Shaping a nanobody against a helical surface of an RsbRD domain

The surface covered by this binder is built from helices and mixes charged side chains, many of them acidic, with a histidine, a tyrosine, glutamines and several aliphatic residues. It belongs to the RsbT co-antagonist protein RsbRD N-terminal domain-containing protein from Verrucomicrobiota, and the sequence here may be one domain of that protein. The binder is a nanobody of 117 residues.

Target sequence: MNRKSLDQILGRMEHHLECWKQFNDYMSLARTKKYGPEDETQFLEIKCVLTQELELILAQLDNVPISREEVHTLIAAIPSIRYLSELNEGNLKTLENQWHKMFMNWQAVLGQLKVRREEQEGQNFLGRIFGTKAKPVDK

Starting nanobody: QVQLVESGGGLVQPGGSLRLSCAASRSLTGVLRVGWYRQAPGKERESVASHRKVSSPEYADSVKGRFTISRDNAKNTVYLQMNSLKPEDTAVYYCTTLSIRSYPPSWGQGTQVTVSS

Predicted structure:
Amino acid sequence: MNRKSLDQILGRMEHHLECWKQFNDYMSLARTKKYGPEDETQFLEIKCVLTQELELILAQLDNVPISREEVHTLIAAIPSIRYLSELNEGNLKTLENQWHKMFMNWQAVLGQLKVRREEQEGQNFLGRIFGTKAKPVDK
Amino acid sequence: QVQLVESGGGLVQPGGSLRLSCAASRSLTGVLRVGWYRQAPGKERESVASHRKVSSPEYADSVKGRFTISRDNAKNTVYLQMNSLKPEDTAVYYCTTLSIRSYPPSWGQGTQVTVSS
């Protein structure tokens, strides 16, 4: 993958992580029960953007440790802030743990891309990650 | 395409205060976060303050308790109130916004802050 495509995916990943942070902000807002219709509208918008960005990221990267199904399951489990605010603590904690695991996996993907950007010396190592079906680099 | 213009920089003595302003050319309603970064000569640009829509502001450890980010939606302006300024705060300060729909973030041209006796 060339330098321009790597810079593009790095930017997309940073935006994606920011949207996941906003998703978590609304999960936290649900605990306060101090939210209104504007918050629900923004939460829906974030979910739509996360869904779109997932497809763009998966088209550019191979062997991402987060599946389409995993993302869709988490998003679908939280149809609204109101729904989340009415869950018992155990179920809410389960969803928060799922978010945390997913977020840490996305952070790991971003970290690996940043390392590859720094190591880029004309080699096509990142081309084996981006847009190819090549065998993953082994341990 | 949001254009951002910073103002309010200048020369100030240690312990002094400045208020930076960042005027946006469009409404900030579709913005995920607003922020301030700074870059001192020979150093990498670093985050100073940021604010997501529904969360508390976040600050670099070196400025916590001294700097406050805020905004005026009616004026489409983001502010950075800087108190108890130190020579280490000397830098060019940049305003930035990140849209919910697009990357990269928008950046202003920067405003110089110099803290010196």
């Amino acid at each position: 993958m060339n330098r321009k495509s790597l810079d593009q995916i790095l930017g997309r990943m940073e935006h994606h992580l920011e949207c996941w942070k906003q998703f978590n902000d609304y999960m936290s807002l649900a605990r306060t029960k101090k939210y209104g219709p504007e918050d629900e509208t923004q939460f829906l918008e974030i979910k739509c953007v996360l869904t779109q960005e997932l497809e763009l990221i998966l088209a550019q990267l191979d062997n991402v440790p987060i599946s389409r199904e995993e993302v869709h399951t988490l998003i679908a489990a939280i149809p609204s802030i109101r729904y989340l605010s009415e869950l018992n603590e155990g179920n809410l904690k389960t969803l928060e743990n799922q978010w945390h695991k997913m977020f840490m996996n996305w952070q790991a993907v971003l970290g690996q891309l940043k390392v590859r950007r720094e190591e880029q010396e004309g080699q096509n190592f990142l081309g084996r990650i981006f847009g190819t079906k090549a065998k993953p680099v082994d341990k | 395409q949001v254009q951002l213009v910073e103002s309010g920089g200048g020369l100030v003595q240690p312990g002094g205060s400045l208020r930076l302003s960042c005027a946006a050319s469009r409404s900030l309603t579709g913005v995920l976060r607003v922020g301030w970064y700074r870059q001192a000569p020979g150093k990498e640009r670093e985050s100073v303050a940021s604010h997501r829509k529904v969360s508390s502001p976040e600050y670099a450890d070196s400025v916590k308790g001294r700097f406050t980010i805020s905004r005026d939606n009616a004026k489409n302006t983001v502010y950075l109130q800087m108190n108890s300024l130190k020579p280490e705060d000397t830098a060019v300060y940049y305003c930035t916004t990140l849209s919910i729909r697009s990357y990269p973030p928008s950046w202003g041209q920067g405003t110089q802050v110099t803290v010196s006796s």

All structures are computer models, and the effects on binding are predicted from them rather than measured. Numbering runs sequentially along each chain and follows no antibody convention. Each design is made from the current lead, meaning the best design so far, and compared with it. Residues are the binder's unless marked as the target's.

S99R/S102N/Y103F is worth a look, because it is predicted to impair binding. All three replacements lie in CDR3. The backbone of S99 hydrogen bonds to target H15, whereas R99 only grazes that histidine, as do both S102 and N102. F103 keeps the tyrosine's contacts with target G11 and H15 and adds target R12. The lost hydrogen bond is a plausible cost, though its effect is not isolated.

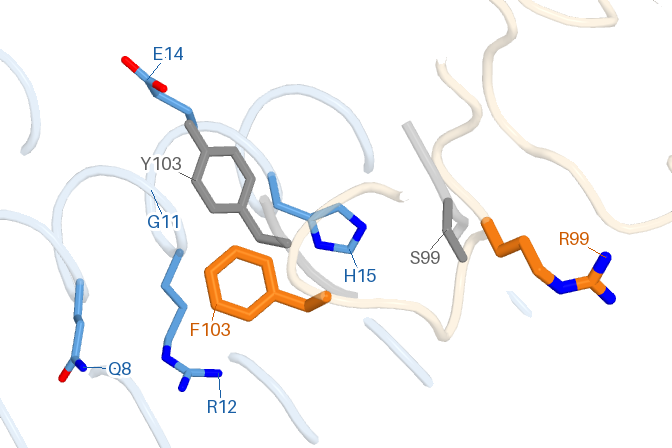
Y103F and S99R near target G11, R12 and H15, with old side chains in gray, new ones in orange and target residues in blue. Throughout, dashed lines are the polar contacts of just the one model drawn; the discussion ignores those that don't recur across predictions.

R33E/S55G/R101Y leaves the predicted hold on the target looser than that of the current lead. In CDR1, R33 forms a salt bridge with target E18, and glutamate turns that pairing into a meeting of like charges. Y101 trades the arginine's salt bridge to target E45 for a hydrogen bond and packing on target V49, while G55 gives up a marginal contact. Poorer charge matching probably contributes.

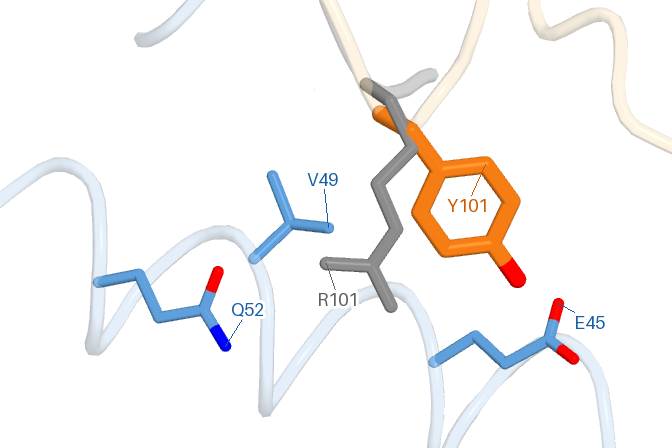
R101Y beside target E45, V49 and Q52.

Our model suggests that S102D/P105S hinders recognition of the target. In CDR3, D102 loses the serine's faint contact with target H15, and position 105 has no lasting partner either way. I100 even gains packing against target V49, so the contacts do not explain this result.

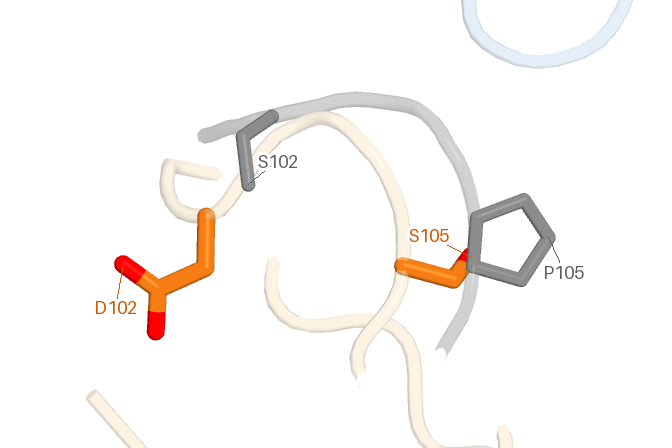
S102D and P105S, with no target residue close enough to draw.

For S102Y, the predicted consequence for complex formation is a loss. The large ring merely brushes target H15, as the serine does. Over in CDR1, the backbone of L32 loses its hydrogen bond to target Q22, which suggests that the cost is indirect.

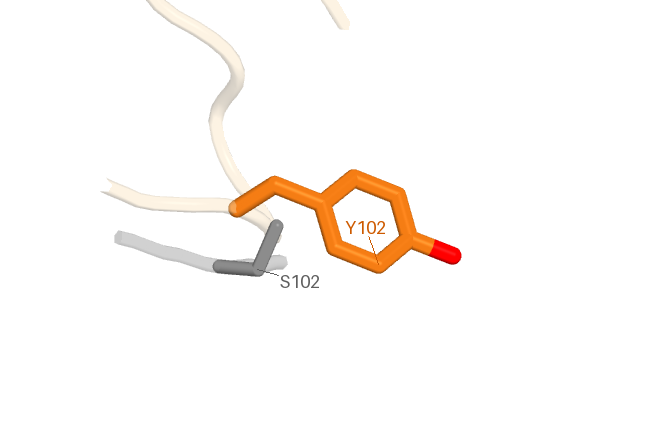
S102Y, with no target residue within drawing distance.

R33V/Y103P deserves attention, because it is expected to improve binding. V33 still rests against target E18 but cannot form the arginine's salt bridge. R52 in CDR2 takes over that pairing and leaves target D25, while V54 gains contact with target L29. P103 sits against target R12 and H15, where tyrosine lies against target G11 and H15. The smaller valine may make room for R52, and proline may stiffen CDR3, but neither can be credited alone. Both are carried forward into the current lead.

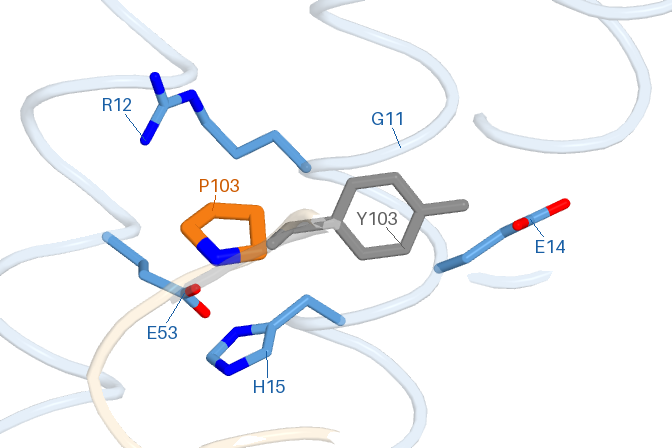
Y103P near target G11, R12 and H15.

R101L leaves the modelled grip on the target far looser. R101 in CDR3 forms a salt bridge with target E45, and with leucine there the nanobody cannot be placed with confidence. This lone replacement shows that the position matters, perhaps because a nonpolar side chain is a poor neighbor for the target's carboxylate.

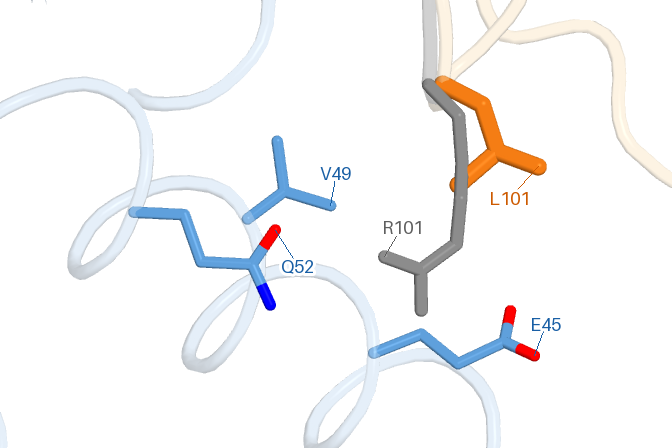
R101L beside target E45, V49 and Q52.

The model suggests that V54F/R101N weakens recognition. V54 nestles against target D25, Y26 and L29, but the bulkier phenylalanine misses the leucine. The short, neutral N101 hardly reaches target E45, so that salt bridge disappears. The nanobody also shifts, and K53 loses its salt bridge to target E38. Either replacement could be responsible.

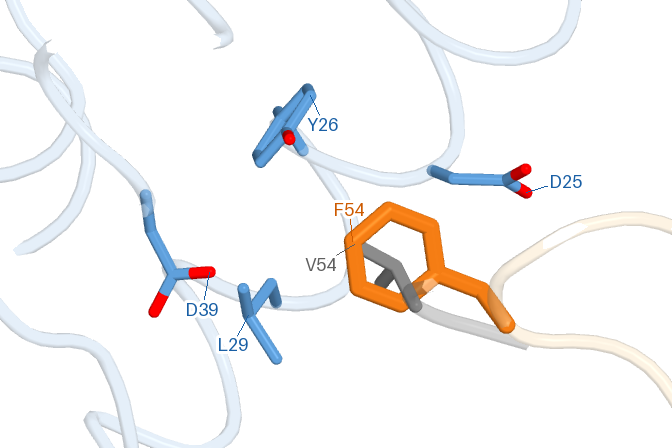
V54F near target D25, Y26 and L29.

With S55R/I100W, the computed effect on complex formation is a large loss. S55 in CDR2 only skims target D25, but I100 is closely engaged: its backbone hydrogen bonds to target H15, and its side chain fits against target E45, I46 and V49. The variant has no reliable binding position, so there are no new contacts to read. Tryptophan may be too large for this spot, though R55 could also contribute.

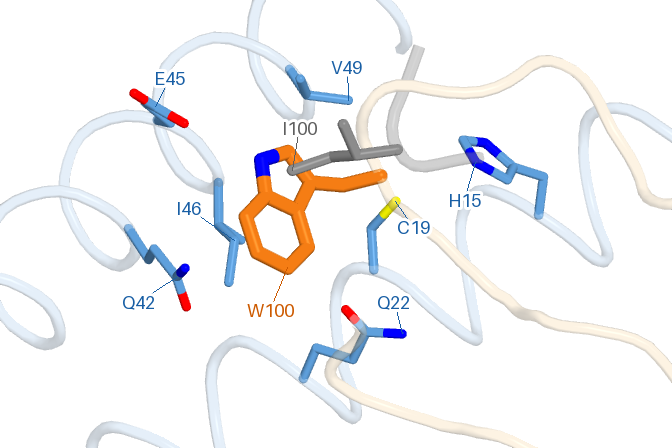
I100W among target H15, E45, I46 and V49.

L32D/E58D/I100S is instructive, because it is predicted to impair binding severely. S100 keeps the backbone bond to target H15 but loses the isoleucine's packing. D32 gains a hydrogen bond to target Y26 while giving up the leucine's contact with target E18 and its backbone bond to target Q22. In CDR2, the shorter D58 loses the salt bridge to target K21. The nanobody shifts, and new polar contacts with target D25 apparently cannot make up for these losses.

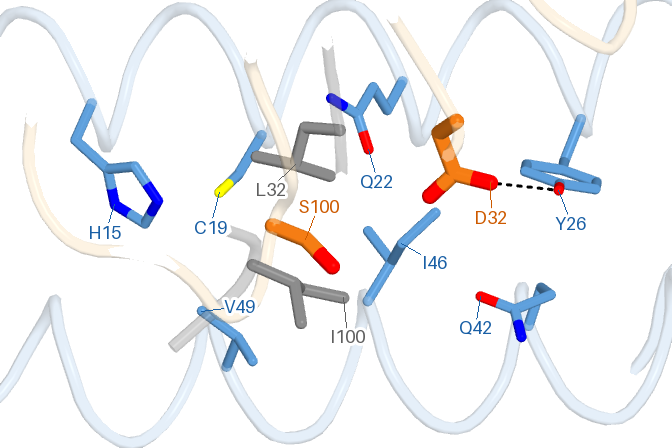
I100S and L32D near target H15, Q22, Y26, I46 and V49.

V54A/R101I/P103M loosens the predicted hold relative to the current lead. A54 no longer reaches target Y26, I101 touches target E45 without the arginine's charge pairing, and M103 keeps target H15 but loses target R12. The nanobody settles differently, with L32 and V33 both leaving target E18. The cost may be spread across all three loops.

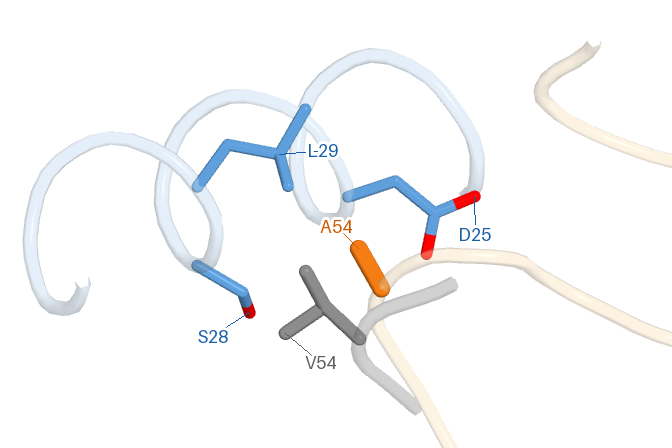
V54A near target D25, S28 and L29, with the old binder laid onto the new pose.

Our model suggests that R52G/S55E greatly hinders recognition. Glycine removes the side chain that pairs with target E18, and glutamate adds negative charge where S55 lies at the edge of target D25. No dependable arrangement of the complex emerges. A reasonable inference is that a less positive CDR2 suits this acidic stretch poorly.

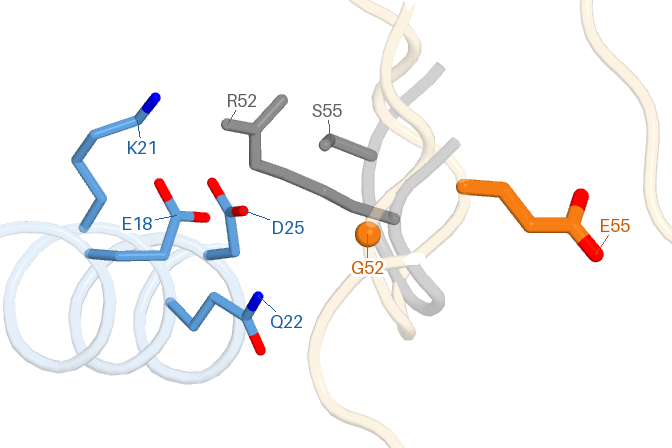
R52G and S55E near target E18, K21, Q22 and D25.

For T29L/S55A/P103E, the predicted consequence for complex formation is a gain. The replaced residues do little directly. Binder position 29 in CDR1 still just grazes target Q42, position 55 does the same with target D25, and E103 gives up the proline's packing on target R12 and H15. Elsewhere, new hydrogen bonds join K53 to target Q42, the R101 backbone to target H15, and S102 to target R12. These may outweigh the salt bridges that K53 and R101 lose to target E38 and E45. All three replacements join the current lead, with their separate contributions unknown.

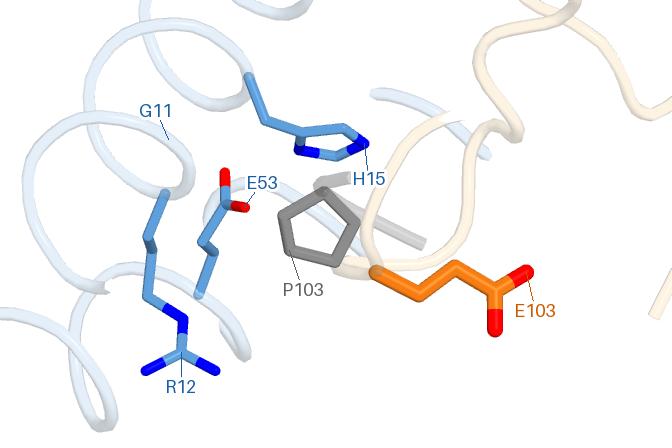
P103E near target R12, H15 and E53.

L29D/S102D merits a look, because it is expected to weaken binding. S102 hydrogen bonds to both target R12 and target E53, which carry opposite charges. Aspartate forms a salt bridge with the first but puts like charge beside the second. D29 similarly lands near target E38, and R52 switches from target E18 to target D25. Repulsion at either new aspartate could outweigh the added attraction.

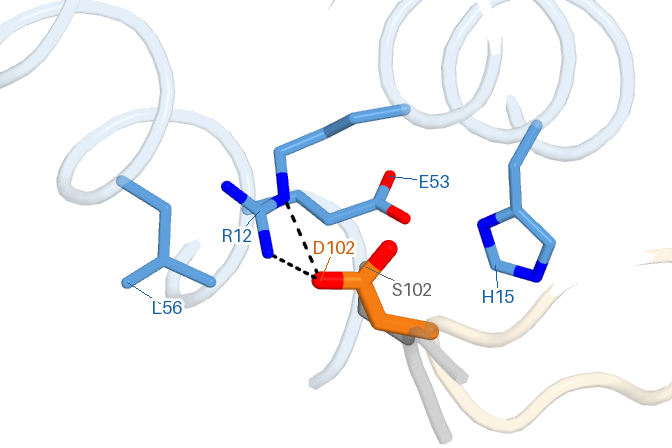
S102D beside target R12, H15 and E53.

R52S/L98I/I100L leaves the computed hold much looser. Serine cannot reproduce the salt bridge from R52 to target E18. The CDR3 replacements preserve size but alter branching where L98 meets target H15 and E18 and where I100 meets target E45, I46 and V49. The model finds no convincing placement for this variant, so lost charge and altered shape both remain possible causes.

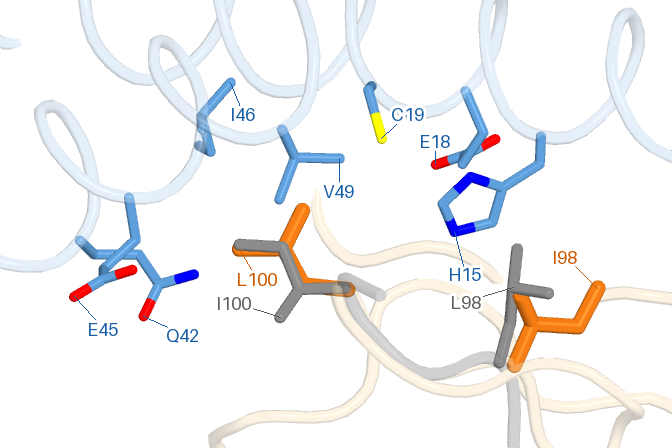
I100L and L98I near target H15, E18, I46 and V49.

The model suggests that T97A enhances recognition of the target. Neither threonine nor alanine makes a steady contact from this position at the base of CDR3, so contacts do not explain the gain. The smaller side chain might help the loop settle. T97A is carried forward into the current lead.

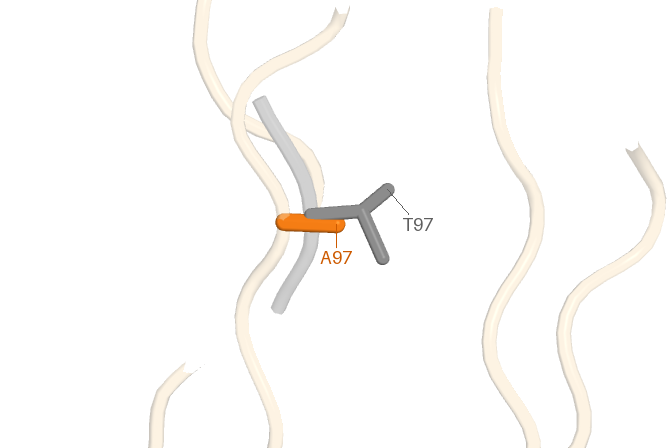
T97A, with no target residue near enough to be drawn.

With L98I/S102E, the expected effect on complex formation is a large loss. I98 retains only a faint touch on target H15, where leucine packs against target H15 and E18. E102 replaces the serine's hydrogen bonds with a salt bridge to target R12 and like charge near target E53. R52 again moves from target E18 to target D25. Poorer packing and repulsion may both contribute.

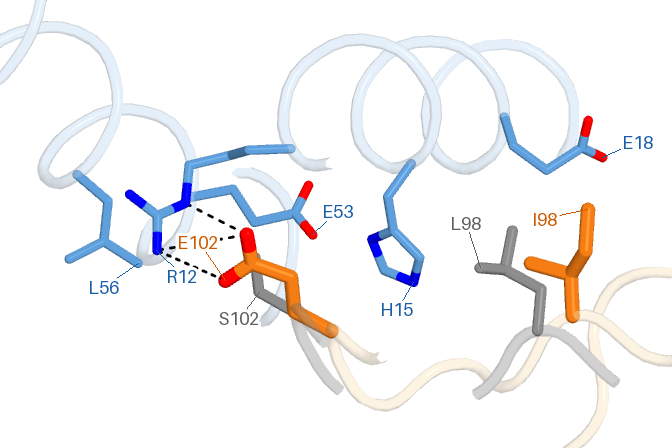
S102E and L98I near target R12, H15, E18 and E53.

R52D/K53Y/S102H is worth examining, because it is predicted to impair binding sharply. The replacements remove the side chains that link R52 to target E18, K53 to target Q42, and S102 to target R12 and E53. The resulting complex is too uncertain to interpret. Reversing the charge beside target E18 is a likely problem, although the two new rings may also fit badly.

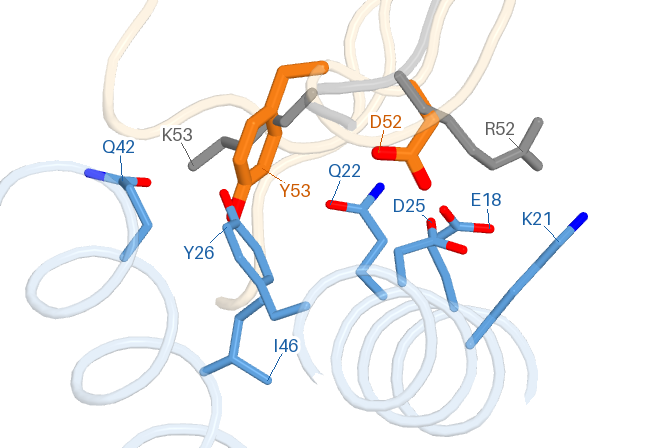
K53Y and R52D near target E18, K21, D25 and Q42, with the variant laid onto the earlier design's pose.

R52Y/S102N leaves the predicted grip looser than that of the current lead. Y52 only brushes target E18, K21 and Q22, forfeiting the arginine's salt bridge, and E58 loses its own to target K21. N102 still hydrogen bonds to target E53 but no longer to target R12. The thinner polar network in both loops probably accounts for the decline.

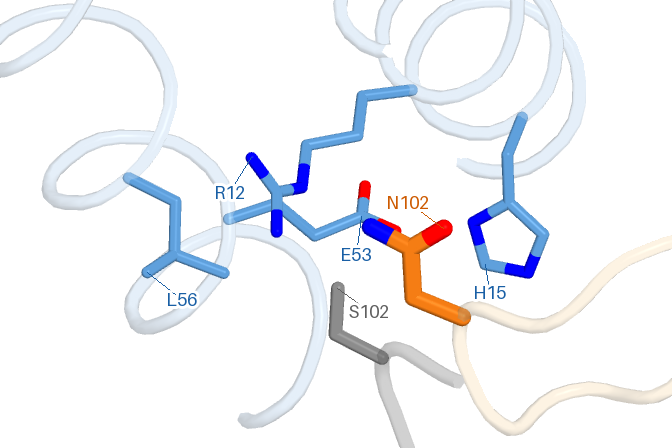
S102N beside target R12, H15 and E53.

The best design overall carries T29L/R33V/S55A/T97A/Y103E relative to the start. It is predicted to bind far better than the starting nanobody, and its interface is modelled with confidence.

Final nanobody: QVQLVESGGGLVQPGGSLRLSCAASRSLLGVLVVGWYRQAPGKERESVASHRKVASPEYADSVKGRFTISRDNAKNTVYLQMNSLKPEDTAVYYCTALSIRSEPPSWGQGTQVTVSS

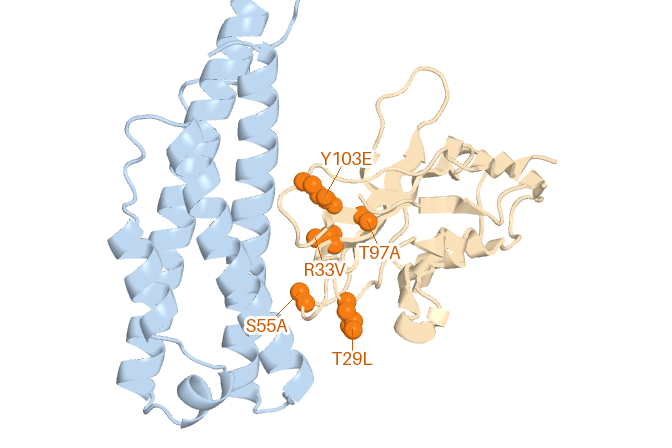
The whole final complex, with the target in pale blue, the binder in pale orange and side chains that differ from the start as orange spheres.

The predictions favor a CDR3 that gathers around target H15, with backbone hydrogen bonds from S99, I100 and R101 and packing from L98. They favor isoleucine at 100 against target E45, I46 and V49, and leucine at 98, although alternatives at both appear only alongside other replacements. Arginine is preferred at 101, yet its salt bridge to target E45 is absent from the best design and is unlikely to be the whole reason. At 102 they favor serine, whose small, neutral hydroxyl can serve both target R12 and target E53.

In CDR1 and CDR2, the predictions favor L32 against target H15, E18 and Q22, a compact V33 beside target E18, and V54 against target D25, Y26 and L29. Long polar side chains complete the interface, with R52 pairing with target E18, E58 with target K21, and K53 hydrogen bonding to target Q42. Designs that replace R52, put acidic side chains beside target E18, E38 or E53, or reshape the closely packed aliphatic residues are all predicted to bind less well. The favored route keeps these central side chains and adjusts their neighbors, including positions such as 97 that have no steady contact with the target.